The target is the integrase catalytic domain of the Gag-Pol polyprotein from avian leukosis virus subgroup A.

Target sequence: RGLGPLQIWQTDFTLEPRMAPRSWLAVTVDTASSAIVVTQHGRVTSVAAQHHWATAIAVLGRPKAIKTDNGSCFTSKSTREWLARWGIAHTTGIPGNSQGQAMVERANRLLKDKIRVLAEGDGFMKRIPTSKQGELLAKAMYALNHFERGENTKTPIQKHWRPT

Starting minibinder sequence: MSDLKDLAENVKDPKLKKLLLESDKKLMEALEKYLKKVDEGMDPDEAERLYKKEAKKIYRDLAKEAEKLGYDLKNALGLGDGPDSEIKKIKK

All structures and outcomes described here are computed predictions, and none has been measured.

## Variant 1: G82→F

Binder G82, in a loop, only grazes target N70. With phenylalanine there, predicted binding is about the same. The ring finds no lasting partner, while contacts gained elsewhere with target T75 and S76 may offset hydrogen bonds lost to S46 and S72. The starting design remains the incumbent, the best design so far.

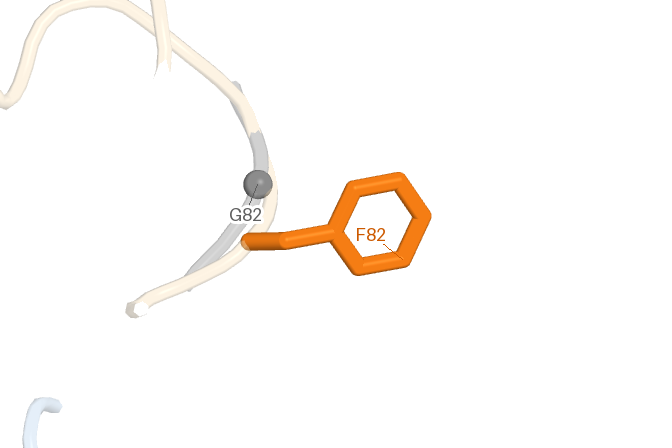
G82→F, with the old binder overlaid on the new pose: old residue gray, new orange, and no target residue (otherwise blue) near enough to draw. In every panel, a dashed line is a polar contact in that particular model; the text counts only contacts that most of the models share.

## Variant 2: D3→E and S85→Y

Both positions lie in binder loops. D3 forms a salt bridge with target R43, rests against V44 and T45, and hydrogen-bonds through its backbone to S72; binder S85 hydrogen-bonds to target T75. The pair is predicted to weaken binding and is dropped. E3 keeps the aspartate's contacts, whereas Y85 trades its hydrogen bond for packing against target R80. That trade may be costly, but this variant cannot separate the two substitutions.

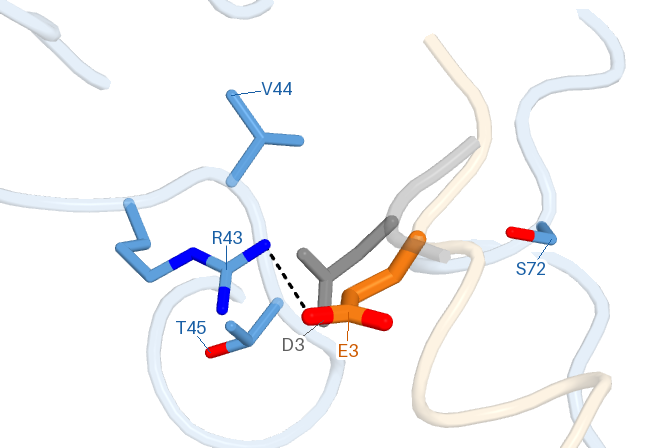
D3→E beside target R43, V44, T45 and S72.

## Variant 3: P83→K

Binder loop residue P83 has only a glancing contact with target N70. Lysine leaves the modelled interface about as good as before and is not kept. K83 merely brushes target T92, suggesting that neither side chain contributes much here.

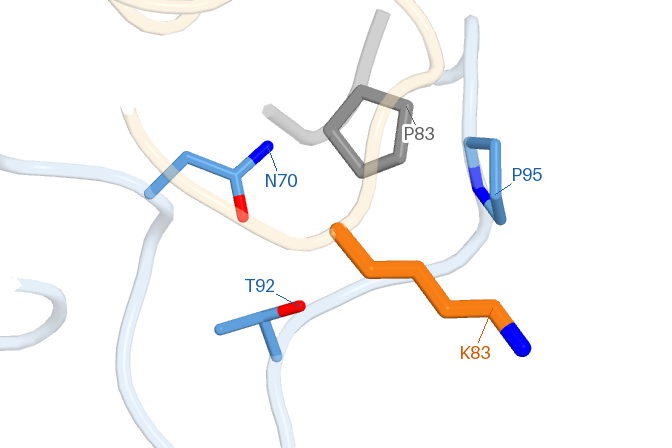
P83→K with target N70, T92 and P95.

## Variant 4: S2→N

In the binder's N-terminal loop, S2 hydrogen-bonds to the backbone of target S72. Asparagine is predicted to bind about equally well, so serine stays. N2 makes the same bond, apparently exchanging one small polar group for another, and new packing of binder M1 against target F13 and V44 brings no evident benefit.

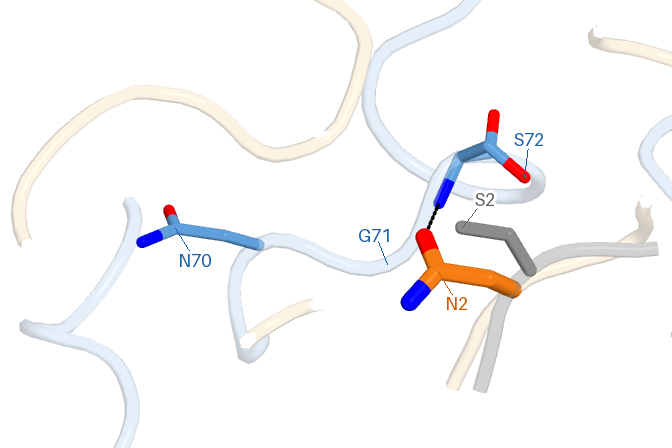
S2→N near target N70, G71 and S72.

## Variant 5: L35→E

L35, on binder helix 2, lies against target P17, A20 and S23. Predicted binding is slightly stronger with glutamate, and this variant becomes the incumbent. E35 packs against target A20 and P21 and hydrogen-bonds to S23. Its methylene groups probably preserve some packing while the carboxylate gives the serine a polar partner, which leucine cannot do.

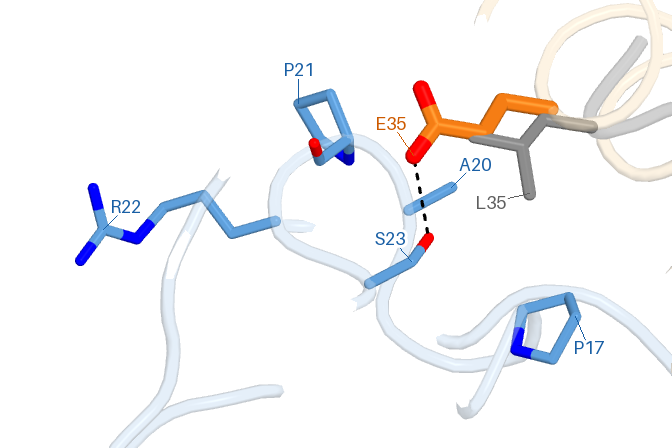
L35→E against target P17, A20, P21, R22 and S23.

## Variant 6: M28→W and G80→M

M28 on binder helix 2 packs against target R43, while binder loop residue G80 has no stable contact. Expected affinity hardly moves, and neither substitution is retained. W28 only skims target G42 and R43, and M80 skims N70, so the added bulk seems to yield little useful packing.

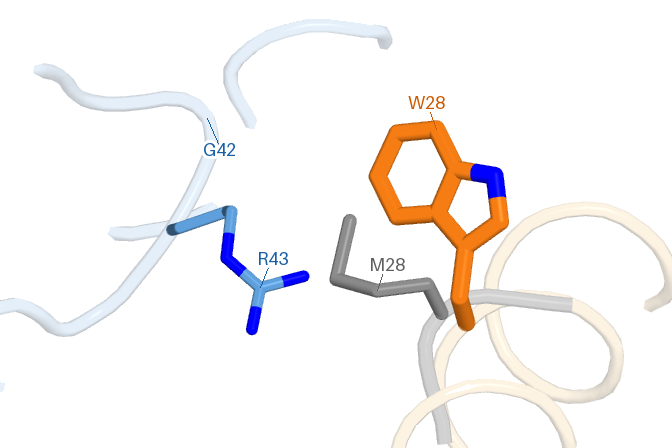
M28→W beside target G42 and R43.

## Variant 7: D39→W

D39, on binder helix 2, lies against target R127 and forms a salt bridge with it. Tryptophan makes no appreciable difference to predicted binding, and the incumbent stands. W39 contacts target A20, R127 and P129, and its backbone hydrogen-bonds to R127. Either these contacts compensate for the salt bridge or the bridge is worth little.

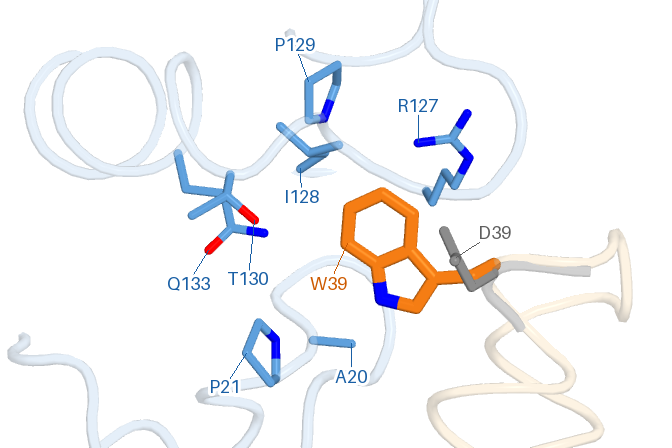
D39→W among target residues including A20, R127 and P129.

## Variant 8: D3→Y

Binder D3 pairs with the charge of target R43 and also contacts V44, T45 and S72. The tyrosine variant is predicted to bind much like the incumbent and is set aside. Y3 loses the salt bridge but packs against target G71 and S72, with backbone hydrogen bonds to V44 and S72. Binder M1 and S2 now engage target R43, suggesting that the terminus rearranges to compensate.

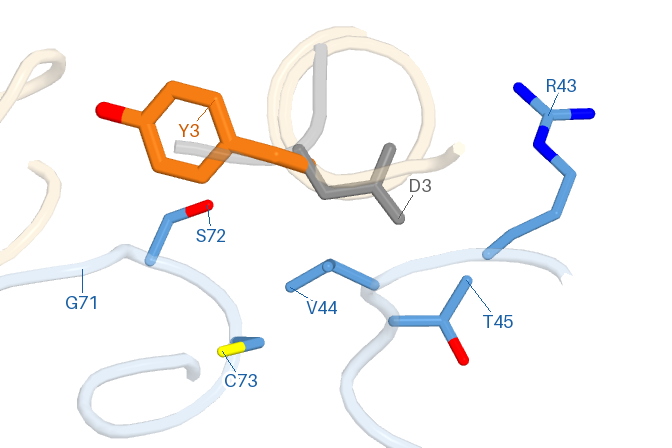
D3→Y with target R43 to T45 and G71 to C73.

## Variant 9: D3→E

Glutamate now replaces binder D3, the partner of target R43, V44, T45 and S72, with no accompanying substitution. Predicted binding is essentially unchanged, and aspartate stays. E3 keeps the backbone bond to target S72 but leaves R43 to sit against G71, near the like charge of D69. This result casts suspicion on S85→Y in variant 2, although both the background and the glutamate's contacts differ.

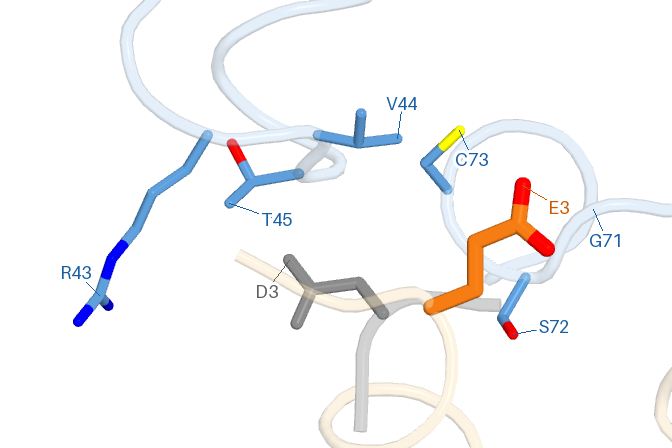
D3→E with target R43 to T45 and G71 to C73.

## Variant 10: L79→F

Binder loop residue L79 has no persistent contact with the target. The modelled interface neither improves nor deteriorates with phenylalanine, which is not adopted. F79 also finds no partner, the likely reason its larger hydrophobic surface adds nothing.

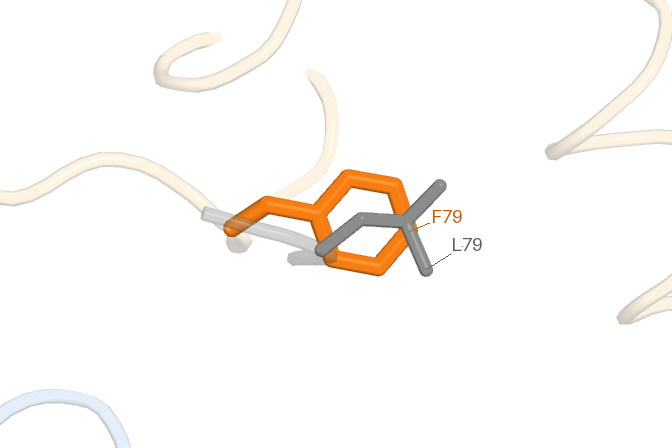
L79→F, with no target residue close enough to show.

## Variant 11: D6→F

D6, on binder helix 1, hydrogen-bonds to both the backbone and the side chain of target S46. The substitution is expected to leave affinity about level, and the incumbent holds. F6 only grazes target S76. Binder D3 takes up a bond to the target S46 backbone while losing its R43 salt bridge, so a neighbour may partly cover for D6.

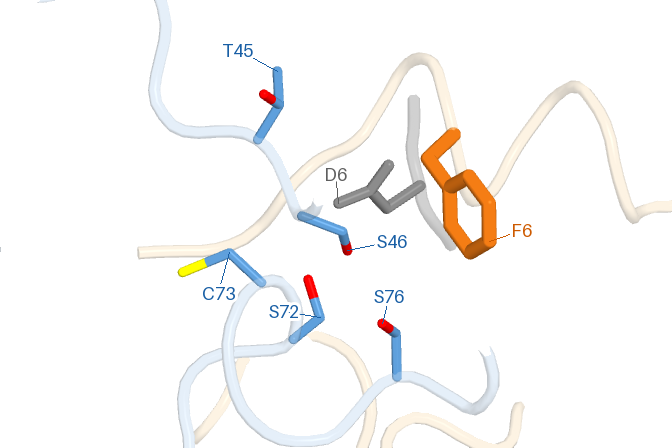
D6→F near target T45, S46, S72, C73 and S76.

## Variant 12: D3→W

Tryptophan replaces the binder aspartate that bridges to target R43 and touches V44, T45 and S72. Predicted binding is comparable, so D3 is retained. W3 lies against target N70 and S72, while binder S2 packs and hydrogen-bonds at target V44. As with tyrosine, the terminus appears to find an alternative arrangement.

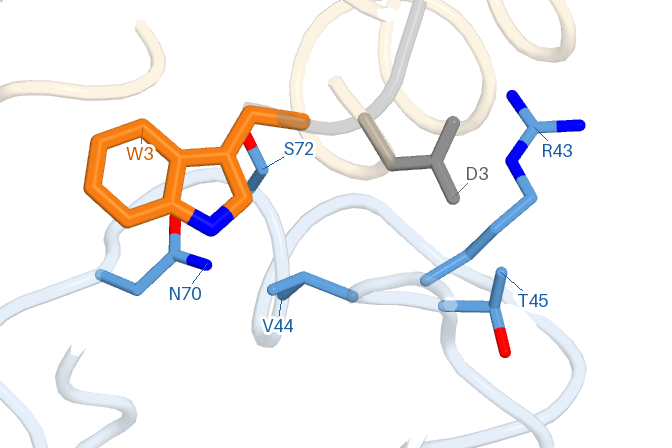
D3→W with target R43, V44, T45, N70 and S72.

## Variant 13: S2→Q

In the incumbent, binder S2 makes only light contact with target G71 and S72. Glutamine is predicted to strengthen binding and is carried forward. Q2 packs against target G71 and hydrogen-bonds to the S72 backbone. Binder D3 also gains a bond to the target S46 backbone, and binder V38 meets target P17. Reach may matter, since the shorter asparagine gives no predicted gain in the starting design.

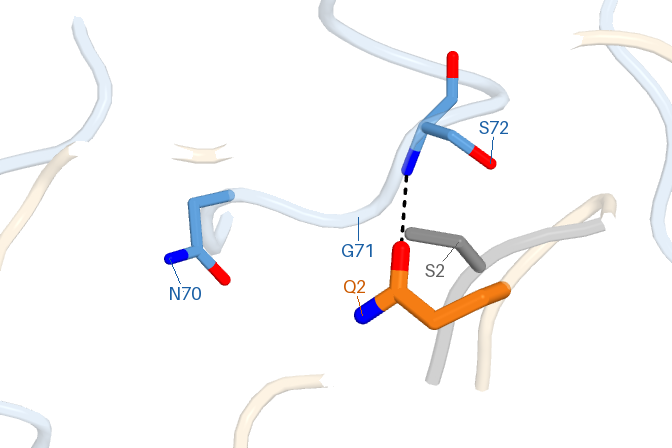
S2→Q beside target N70, G71 and S72.

## Variant 14: Q2→S and K56→R

Binder Q2 touches target G71 and bonds to the S72 backbone; K56, on binder helix 3, has no regular partner. The variant is predicted to bind slightly worse and is discarded. S2 still bonds to target S72, and R56 remains unengaged, but binder M1 loses target W24 and binder D3 loses target S46. Removing glutamine is the likelier cause given variant 13, though R56 is not tested alone.

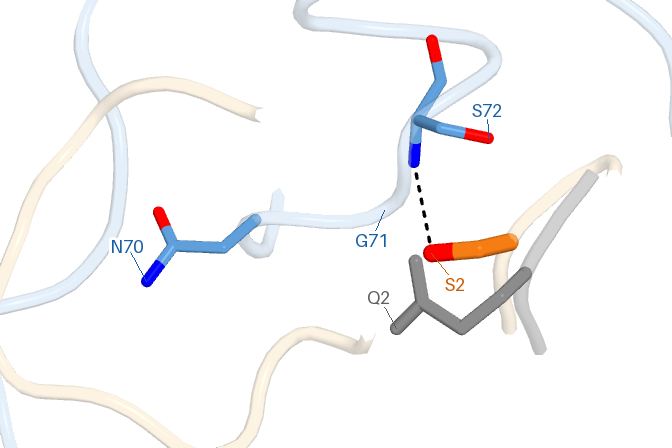
Q2→S beside target N70, G71 and S72.

## Variant 15: K92→R

K92, the binder's last residue, makes no sustained target contact. Arginine leaves expected affinity much as it is, and the incumbent is unchanged. R92 preserves the charge and likewise has no partner, which probably explains the indifference.

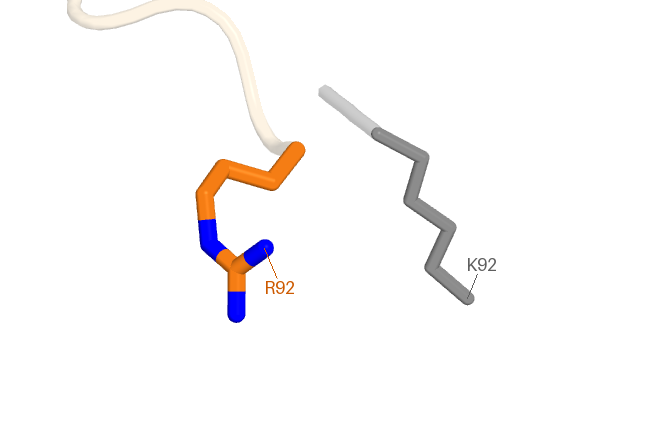
K92→R, with no target residue within drawing range.

## Variant 16: L73→P and K92→R

Neither L73, on binder helix 4, nor the terminal K92 has a stable contact with the target. The modelled interface improves slightly, and both substitutions enter the incumbent. Neither new residue engages the target. Because K92→R alone is neutral, the proline or the combination seems responsible, but the contacts do not explain how. Proline usually disrupts helices, so this small effect is a poor basis for a rule.

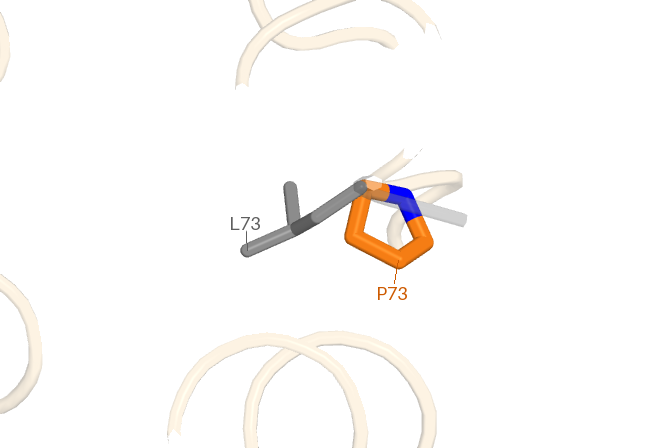
L73→P, with no target residue near enough to appear.

## Variant 17: E35→Q and D81→N

Binder E35 rests on target A20 and P21 and hydrogen-bonds to S23, while binder loop residue D81 has no consistent partner. Converting both acids to amides is expected to reduce affinity, so both acids stay. Q35 keeps the glutamate's contacts and adds a bond to the target P21 backbone, and N81 brushes target P95. Elsewhere, binder V38 and D39 lose packing against target P17 and R127, respectively. Those losses or the reduced negative charge could be responsible, and neither substitution can be blamed alone.

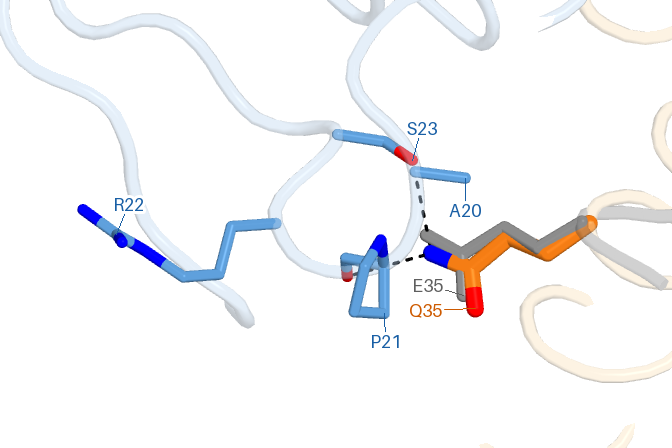
E35→Q against target A20, P21, R22 and S23.

## Variant 18: D39→S

Serine replaces the helix 2 aspartate that packs and forms a salt bridge with target R127. Predicted binding is stronger, making this the incumbent. S39 only skims target A20 and R127. Binder E35 gains a hydrogen bond to the target S23 backbone, while binder L31 and E48 lose contact with target L15. A small side chain may let the helix settle differently against the target loop. Charge removal alone seems insufficient, since tryptophan also removes it without a predicted gain.

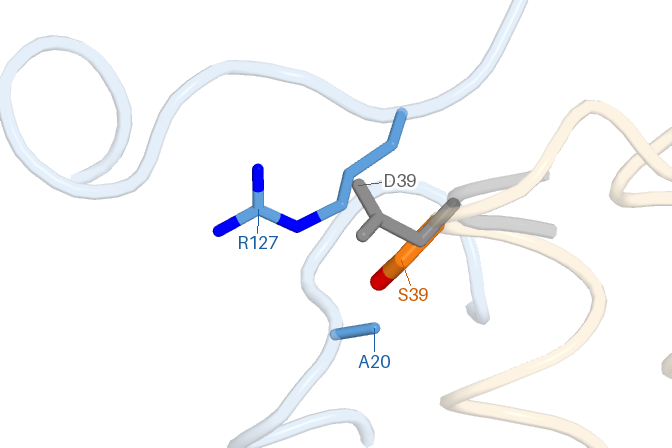
D39→S near target A20 and R127.

## Variant 19: D3→S

Binder D3 now forms a salt bridge with target R43, packs against T45 and C73, and hydrogen-bonds with S46 and S72. With serine, predicted binding is far weaker, and the substitution is rejected. The binder can no longer be placed reliably on the target, so no new contacts can be read. Serine plausibly lacks both the charge of aspartate and the reach that lets glutamate, tyrosine and tryptophan find other contacts. Those three are tested in earlier backgrounds, however, where the terminus may be more adaptable.

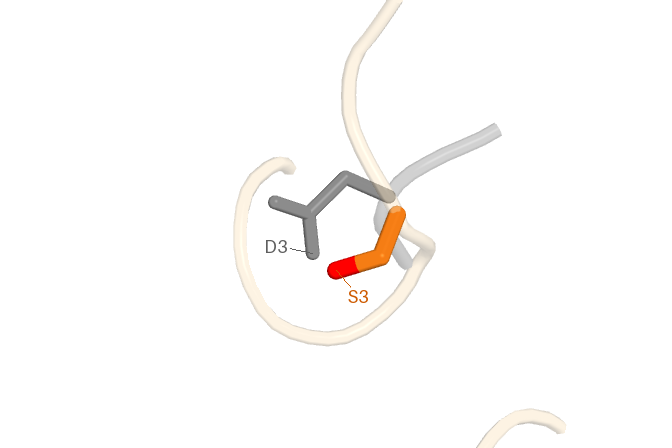
D3→S, with the old binder overlaid on the new pose and no target residue close enough to draw.

## The final design

The best design is variant 18, which carries S2→Q, L35→E, D39→S, L73→P and K92→R. It is predicted to bind far better than the starting design, and its interface is modelled with confidence.

Final sequence: MQDLKDLAENVKDPKLKKLLLESDKKLMEALEKYEKKVSEGMDPDEAERLYKKEAKKIYRDLAKEAEKLGYDPKNALGLGDGPDSEIKKIKR

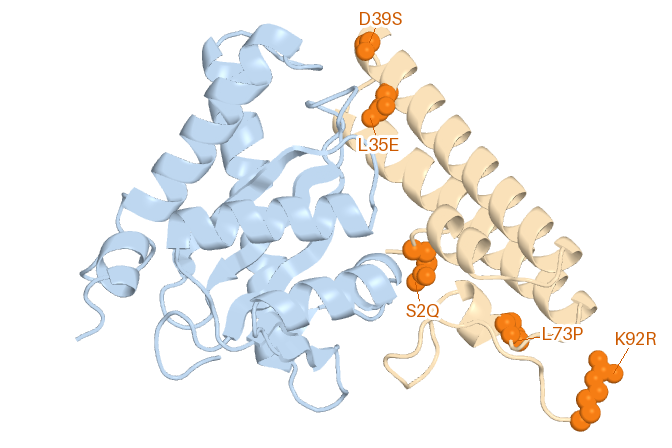
The final complex, with the target pale blue, the binder pale orange and side chains that differ from the start as orange spheres.

## What this target wants from a binder

The predictions favor an N-terminal loop that engages target R43 to S46 on one side and S72 and C73 on the other. Binder position 2 does best with glutamine, a long polar side chain that hydrogen-bonds to target S72. Position 3 suits aspartate, which links both target segments; the larger replacements bring no predicted gain. Binder M1, L7, D24 and M28 support this patch, with D24 supplying another salt bridge to target R43.

Along helix 2, the models favor glutamate at binder position 35, combining packing against target A20 and P21 with hydrogen bonds to S23, and a small serine at position 39. Nearby, binder V38, P44 and A47 cover target P17, and binder Y51 meets target L15. The binder acids D45 and E48 pair with target R18 and K112, respectively. These nearby positions are never varied, so their importance is inferred from the modelled structure alone.

The predictions argue most strongly against serine at binder position 3, and also against pairing E35→Q with D81→N or D3→E with S85→Y. They give no reason to add aromatic bulk at binder positions 6, 28, 39, 79 or 82. Nor do they favor keeping every salt bridge, since the modelled interface improves when serine replaces the aspartate paired with target R127.